Student: The target is a Sigma 54 modulation/S30EA-like ribosomal protein from Flavobacterium: MQIQYNISNIGEEDQRIVERLDDLFNSNLSRFTEKITRLEVHLSDENSHKEGQNDKRCMLEARIAGVSPIAVTSQASSFDEASKIASGKLKNKLDTIFDKLKN

The starting antibody Fv is: VH: EVQLVESGGGLVQPGGSLRLSCAASGFTFSRAEISWVRQAPGKGLEWVASIDPRDGVTDYADSVKGRFTISADTSKNTAYLQMNSLRAEDTAVYYCARLKHYYIAFDLWGQGTLVTVSS VL: DIQMTQSPSSLSASVGDRVTITCRASQDIIYFLAWYQQKPGKAPKLLIYSAKNLESGVPSRFSGSGSGTDFTLTISSLQPEDFATYYCQQNLLKPLTFGQGTKVEIK

The predicted pose of the binder on its target:
């Protein structure tokens, strides 16, 4: 599974975020690492006017041969939390899709 | 303005070749899967081919596999369909369409270009 | 390949009628279904994505429902501009496949 990051509006102070998220996604999506050819990770800060709660967004897109792209999105107060929620959503979608494809 | 514009259609003899172009503007071309969808006169829609411009991964309908080649030039924001060994059943209006990442549907279509394969 | 079967192939209706079009997939596609409207000489237009979500700018008289293998497009009160051909399309697996279309005509 190749993981590709696209990060916008994130501070320079969190330069280790990719290392943490690599561990998160490889762990939470471990059942699918042989099927996913590419996981795209899009992180953005959605606050444009005022400080708001849950303004960190994570969108995940999984690419699997012969399957249309599978995408989820989540927002939370941190990128780590948003990414954890999004990885859970993606795992649930992939579980459902591959259970149906087996049959 | 967000749009797709097809060009390159025309009249061609069976066994001939034709190259279609799909010029994109107003969106990030490298993040969008582009497909060709065709419609024979008075008939329904048929998916033909898709390309992800980011990594060049392609897929084809069985009816065109080995004869058609989809490609993309991200420097020109343009997708192409090279059509070889054309047959009468390839006669159709050819649309290019964008697959939207989040909801996996063709949310943007060109107006189509007509390909006629006739003796 | 996943075959998509629409019913009916055509229908006649009057302005103000409730119109229902069905689409059946040959295997479980979960919610990976879209509906398109096409008028003569025009490109298709997206109406519904992910089985039930209304595309931006589409009138609220259009709605989608269903999951798994059976899906429905409903027009709650048919308007003059709704006379067109409607297509369902599965977008779970390639080859991406369309239903054969449903032509909605004025009575």
């Amino acid at each position: 599974m190749q993981i590709q990051y696209n990060i916008s509006n994130i501070g320079e102070e969190d330069q280790r975020i990719v290392e943490r998220l690599d561990d998160l996604f490889n762990s939470n999506l471990s059942r699918f690492t042989e099927k996913i050819t590419r996981l795209e990770v899009h992180l953005s800060d959605e606050n444009s006017h005022k400080e708001g709660q849950n303004d960190k967004r994570c969108m995940l897109e999984a690419r699997i041969a012969g399957v249309s792209p599978i995408a989820v999105t989540s927002q939370a107060s941190s990128f780590d939390e948003a990414s954890k929620i999004a990885s859970g959503k993606l795992k649930n979608k992939l579980d459902t899709i591959f259970d149906k494809l087996k049959n | 303005e967000v749009q797709l514009v097809e060009s390159g259609g025309g009249l061609v003899q069976p066994g001939g070749s034709l190259r279609l172009s799909c010029a994109a503007s107003g969106f990030t071309f490298s993040r969008a899967e582009i497909s060709w969808v065709r419609q024979a006169p008075g008939k329904g829609l048929e998916w033909v081919a898709s390309i992800d411009p980011r990594d060049g991964v392609t897929d084809y309908a069985d009816s065109v596999k080995g004869r058609f080649t989809i490609s993309a030039d991200t420097s020109k924001n343009t997708a192409y369909l090279q059509m070889n060994s054309l047959r009468a059943e390839d006669t159709a209006v050819y649309y290019c369409a964008r697959l939207k990442h989040y909801y996996i549907a063709f949310d943007l279509w060109g107006q189509g270009t007509l390909v006629t394969v006739s003796s | 390949d996943i075959q998509m079967t629409q019913s009916p192939s055509s229908l006649s209706a009057s302005v103000g009628d409730r119109v229902t079009i069905t689409c059946r997939a040959s295997q479980d596609i979960i919610y990976f279904l879209a509906w398109y409207q096409q008028k003569p000489g025009k490109a298709p237009k997206l109406l519904i994505y992910s089985a039930k979500n209304l595309e931006s700018g589409v009138p609220s008289r259009f709605s989608g429902s269903g999951s798994g293998t059976d899906f429905t497009l409903t027009i709650s009160s048919l308007q003059p501009e709704d006379f067109a051909t409607y297509y369902c399309q599965q977008n779970l697996l390639k080859p991406l496949t369309f239903g054969q279309g449903t032509k909605v005509e004025i009575k």

Tutor: All structures and binding changes here are computed predictions, not observations.

Student: Numbering each chain sequentially, what does HC D55Y + LC L92I do? HC D55 forms a salt bridge with target R38, while LC L92 touches target I97 and hydrogen-bonds backbone to backbone with S68.

Tutor: It comes out behind the start in the prediction, with no reliable pose. Losing the acid beside target R38 may hurt, but either mutation could be responsible.

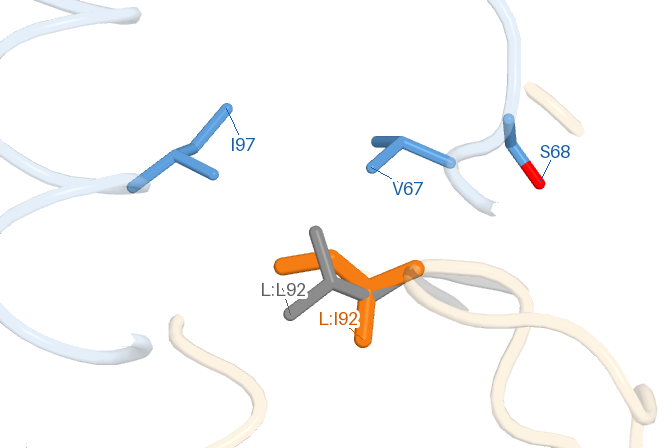
LC L92I overlaid on the earlier pose near target V67, S68 and I97, with the old side chain gray, the new orange and target residues blue. The close-ups each come from a single predicted structure, whose polar contacts are dashed; the description keeps to bonds found in a majority of the models.

Student: And HC H101S + HC Y102L? The histidine hydrogen-bonds to target E61, and the tyrosine rests on M59.

Tutor: This variant comes out ahead and becomes the running best. HC S101 keeps that hydrogen bond and adds target P69, while HC L102 meets target A71 and V72. Smaller side chains may let the loop settle closer to these strands.

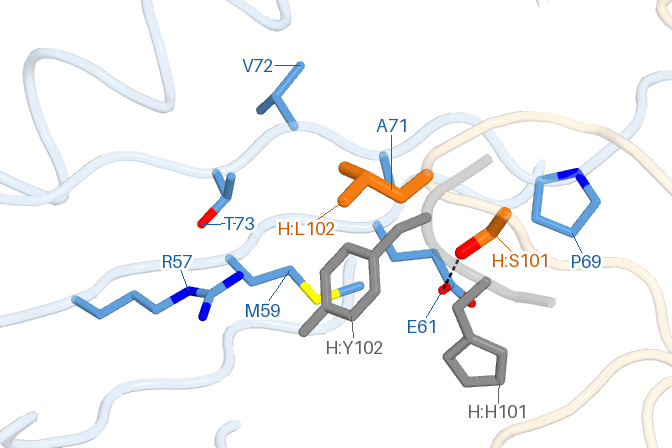
HC H101S + HC Y102L near target M59, E61, P69, A71 and V72.

Student: What about HC R54L + HC I104F? The arginine pairs with target E40 and lies against R38; the isoleucine grazes target S68, P69 and I70.

Tutor: The prediction puts it behind. HC F104 packs against target I70, but HC L54 retains only target R38. The lost salt bridge may outweigh the added packing.

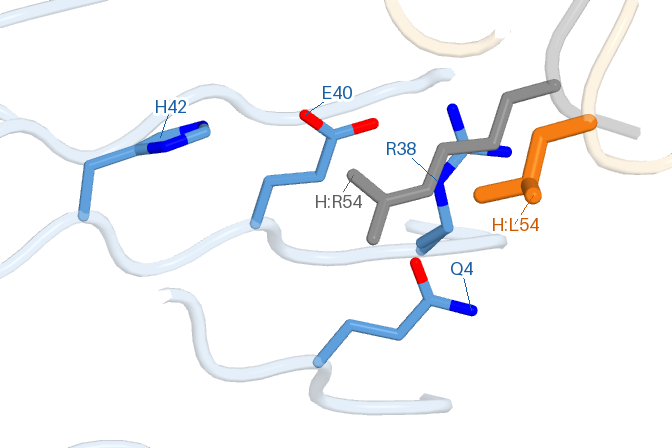
HC R54L near target R38 and E40.

Student: Take HC R54K + HC L99A. The arginine pairs with target E40, and the leucine covers P69.

Tutor: It falls far behind, without a dependable pose. Lysine keeps the charge, so stripping nonpolar cover from target P69 is a plausible cause, though not an isolated one.

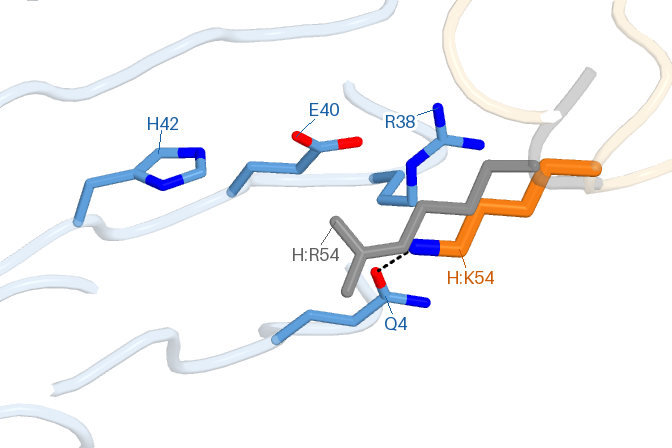
HC R54K near target R38 and E40.

Student: How does HC D55E + LC L92Y fare? The aspartate pairs with target R38; the leucine contacts S68 and I97.

Tutor: Far behind the running best, and the model cannot place it confidently. The longer acid could shift the salt bridge, or tyrosine could crowd the target's helix.

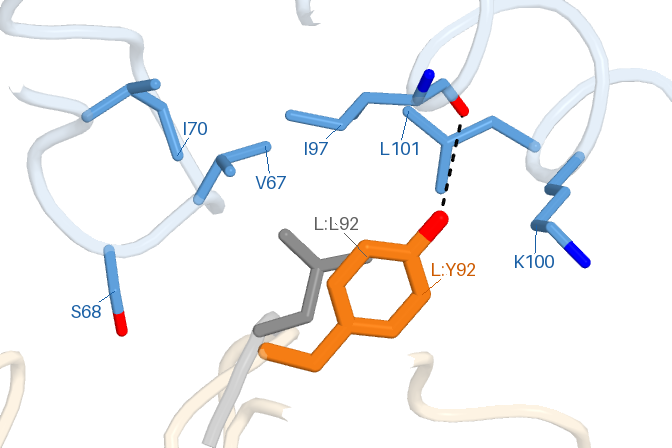
LC L92Y near target S68, I97 and L101.

Student: And LC N91Y + LC L96S? The asparagine has a backbone hydrogen bond with target S68, which the leucine only brushes.

Tutor: This variant lands far behind, with its pose uncertain. Adding a ring while shrinking a nearby leucine may distort the LC loop facing target S68.

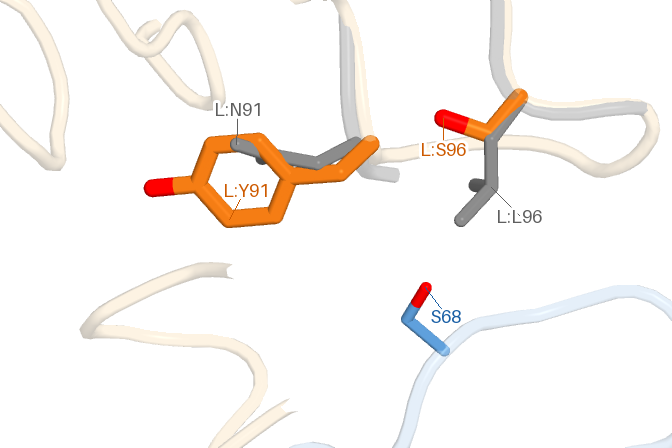
LC N91Y + LC L96S overlaid on the earlier pose near target S68.

Student: What of HC E33D + HC L99Y? Both old residues lie against target P69.

Tutor: It comes out ahead, and both mutations carry forward. HC D33 forms a salt bridge with target R63. HC Y99 packs against target S68 and P69 and hydrogen-bonds to the proline's backbone. Aromatic rings often suit proline, but either mutation could supply the gain.

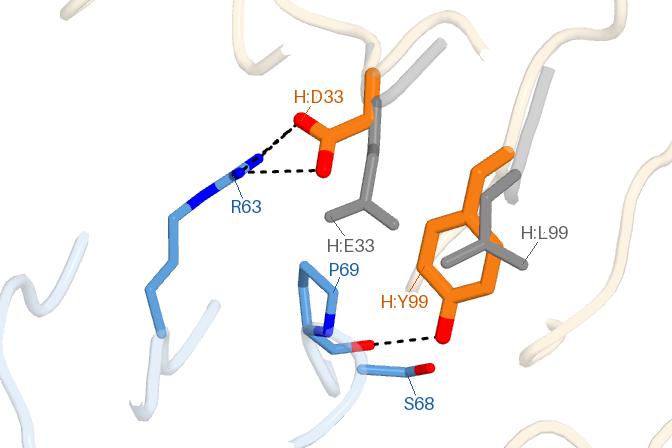
HC E33D + HC L99Y near target R63, S68 and P69.

Student: Consider HC D52T + HC Y99I. The aspartate bridges target R38 and R63, and the tyrosine covers S68 and P69.

Tutor: The running best stays ahead. HC T52 offers only a hydrogen bond to target R63, and HC I99 has no lasting contact. Losing both salt bridges and the ring's packing probably explains the drop.

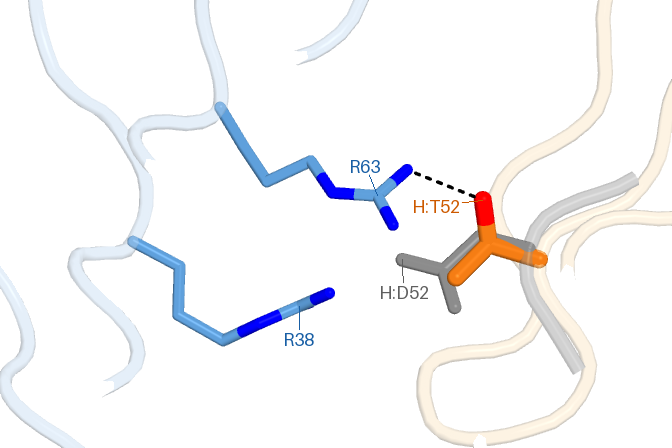
HC D52T near target R38 and R63.

Student: What happens with HC Y99E + HC L102A? The tyrosine sits on target S68 and P69, the leucine on A71, V72 and T73.

Tutor: The variant drops far behind and has no trustworthy pose. Two sizeable packing groups disappear together, which likely leaves this loop little to grip with.

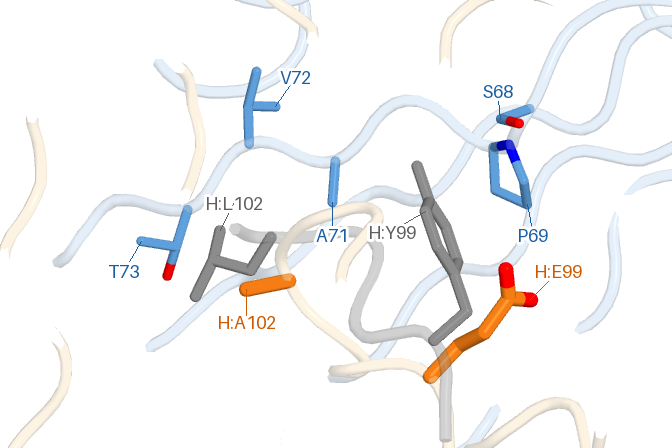
HC Y99E + HC L102A near target S68, P69, A71, V72 and T73.

Student: And HC D55E + LC Y31E? The aspartate pairs with target R38, while the tyrosine hardly reaches K93.

Tutor: This comes out ahead, making a new running best. LC E31 forms a salt bridge with target K93, plausibly using a charge that tyrosine could not. HC E55 trades its salt bridge for packing on target R38 and a hydrogen bond to Q4. Its tolerance here points to LC L92Y as the earlier problem, although the background has changed.

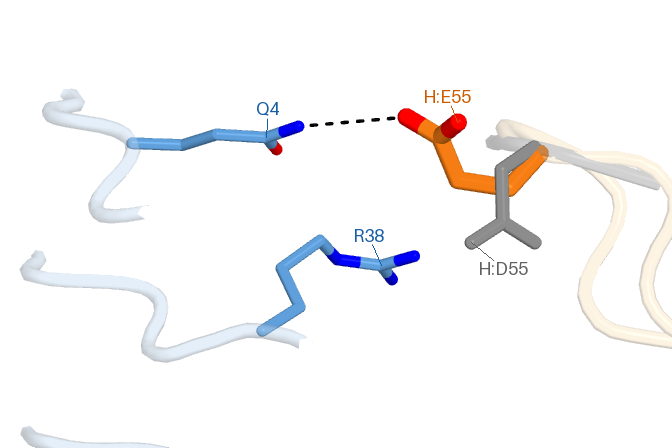
HC D55E near target Q4 and R38.

Student: How about HC Y99D + LC K94R? The tyrosine covers target S68 and P69; the lysine bonds backbone to backbone with G66.

Tutor: The prediction leaves it far behind. LC R94 keeps the backbone bond, but HC D99 makes no stable contact, and HC S101 loses target I70 and A71. The tyrosine may therefore also steady its loop.

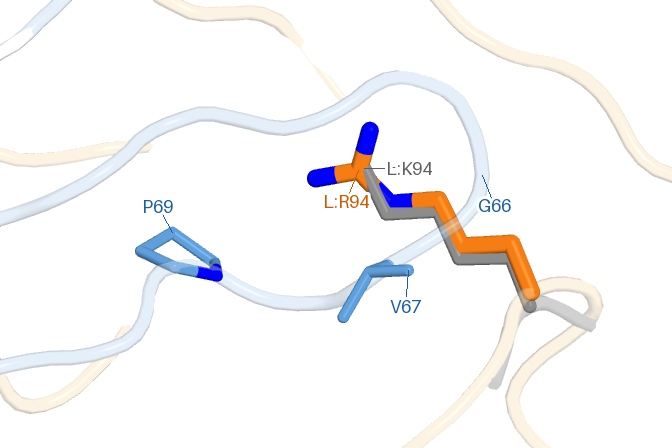
LC K94R near target G66, V67 and P69.

Student: And HC D33T + LC K94T? The aspartate pairs with target R63, and the lysine has that backbone bond to G66.

Tutor: It comes out behind. The backbone bond survives again, while HC T33 merely hydrogen-bonds to target R63. The missing negative charge is the likelier cost.

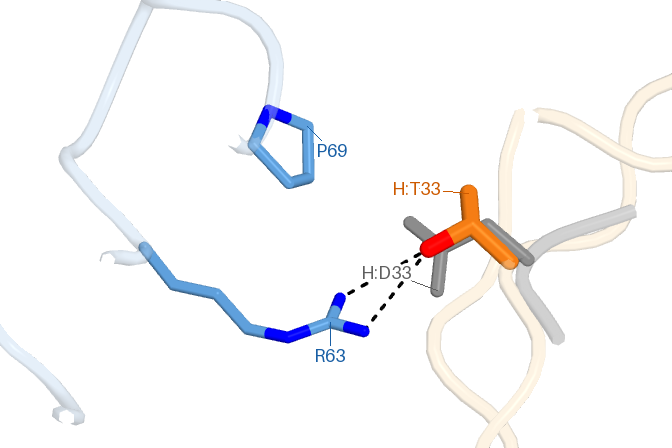
HC D33T near target R63 and P69.

Student: What does HC R31Q + LC L92V do? The arginine skims target H42; the leucine contacts S68 and I97.

Tutor: It comes out about level, so the running best stands. HC Q31 scarcely reaches target N6. LC V92 keeps the backbone bond to target S68 and exchanges I97 for L101, perhaps an even trade in nonpolar contact.

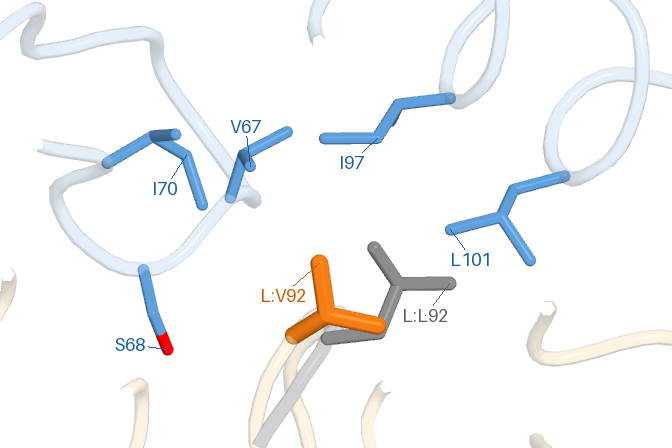
LC L92V near target S68, I97 and L101.

Student: Take HC R31D + HC L102F. The arginine grazes target H42, and the leucine now spans M59, A71, V72 and T73.

Tutor: This variant trails in the prediction. HC D31 finds no steady partner, and HC F102 keeps only target A71 and T73. A rigid ring may fit these strands less snugly, though the charge reversal could also matter.

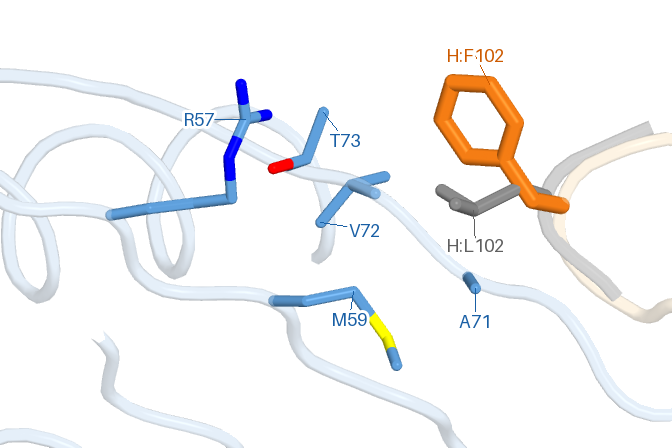
HC L102F near target M59, A71, V72 and T73.

Student: And HC E55K + HC S101Y? The glutamate contacts target Q4 and R38. The serine hydrogen-bonds to target E61 and the A71 backbone, and touches P69 and I70.

Tutor: It comes out far behind. HC K55 keeps both contacts but puts a positive charge beside target R38. HC Y101 reaches target R63 yet loses I70 and both of serine's hydrogen bonds. Repulsion and bulk may each contribute.

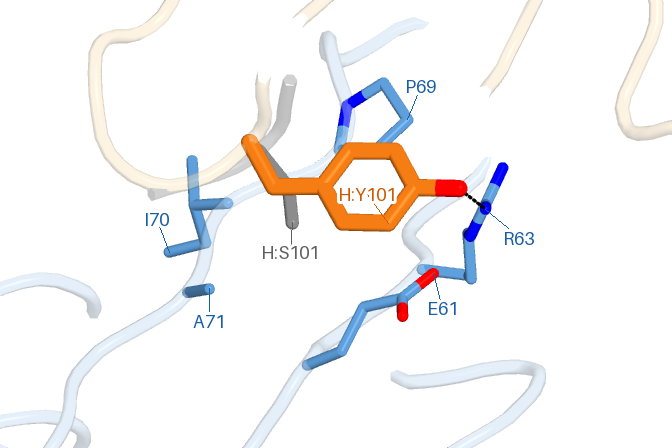
HC S101Y near target E61, R63, P69, I70 and A71.

Student: Which design is best overall?

Tutor: The one with HC E33D + HC D55E + HC L99Y + HC H101S + HC Y102L + LC Y31E. It is far ahead of the start in the prediction, with a confidently modelled interface: VH: EVQLVESGGGLVQPGGSLRLSCAASGFTFSRADISWVRQAPGKGLEWVASIDPREGVTDYADSVKGRFTISADTSKNTAYLQMNSLRAEDTAVYYCARYKSLYIAFDLWGQGTLVTVSS VL: DIQMTQSPSSLSASVGDRVTITCRASQDIIEFLAWYQQKPGKAPKLLIYSAKNLESGVPSRFSGSGSGTDFTLTISSLQPEDFATYYCQQNLLKPLTFGQGTKVEIK

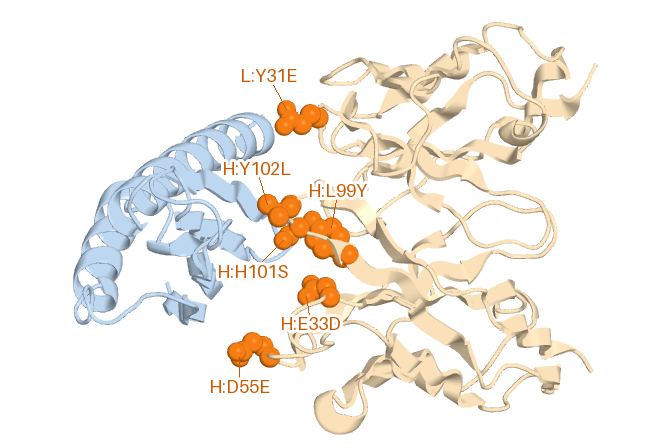
The final complex, with the target pale blue, the binder pale orange and the mutated side chains as orange spheres.

Student: What does this target want from a binder?

Tutor: The predictions favor acids at HC 33, 52 and 55 around target R38 and R63, and at LC 28 and 31 facing target K100 and K93. In the middle, they favor tyrosine at HC 99 over target P69, a small serine at HC 101 beside target E61, and leucine at HC 102 across the target's strands.

Nonpolar LC I30, F32, L92 and L93 cover the target's helix around I97 and L101, while LC 91, 92 and 94 make backbone hydrogen bonds with the target's G66–S68 loop.

Since the mutations come in pairs, individual preferences remain inferences. Still, the predictions argue against removing the acids near the target's arginines, replacing HC R54, putting small or acidic residues at HC 99, and placing rings at HC 101, HC 102, LC 91 or LC 92.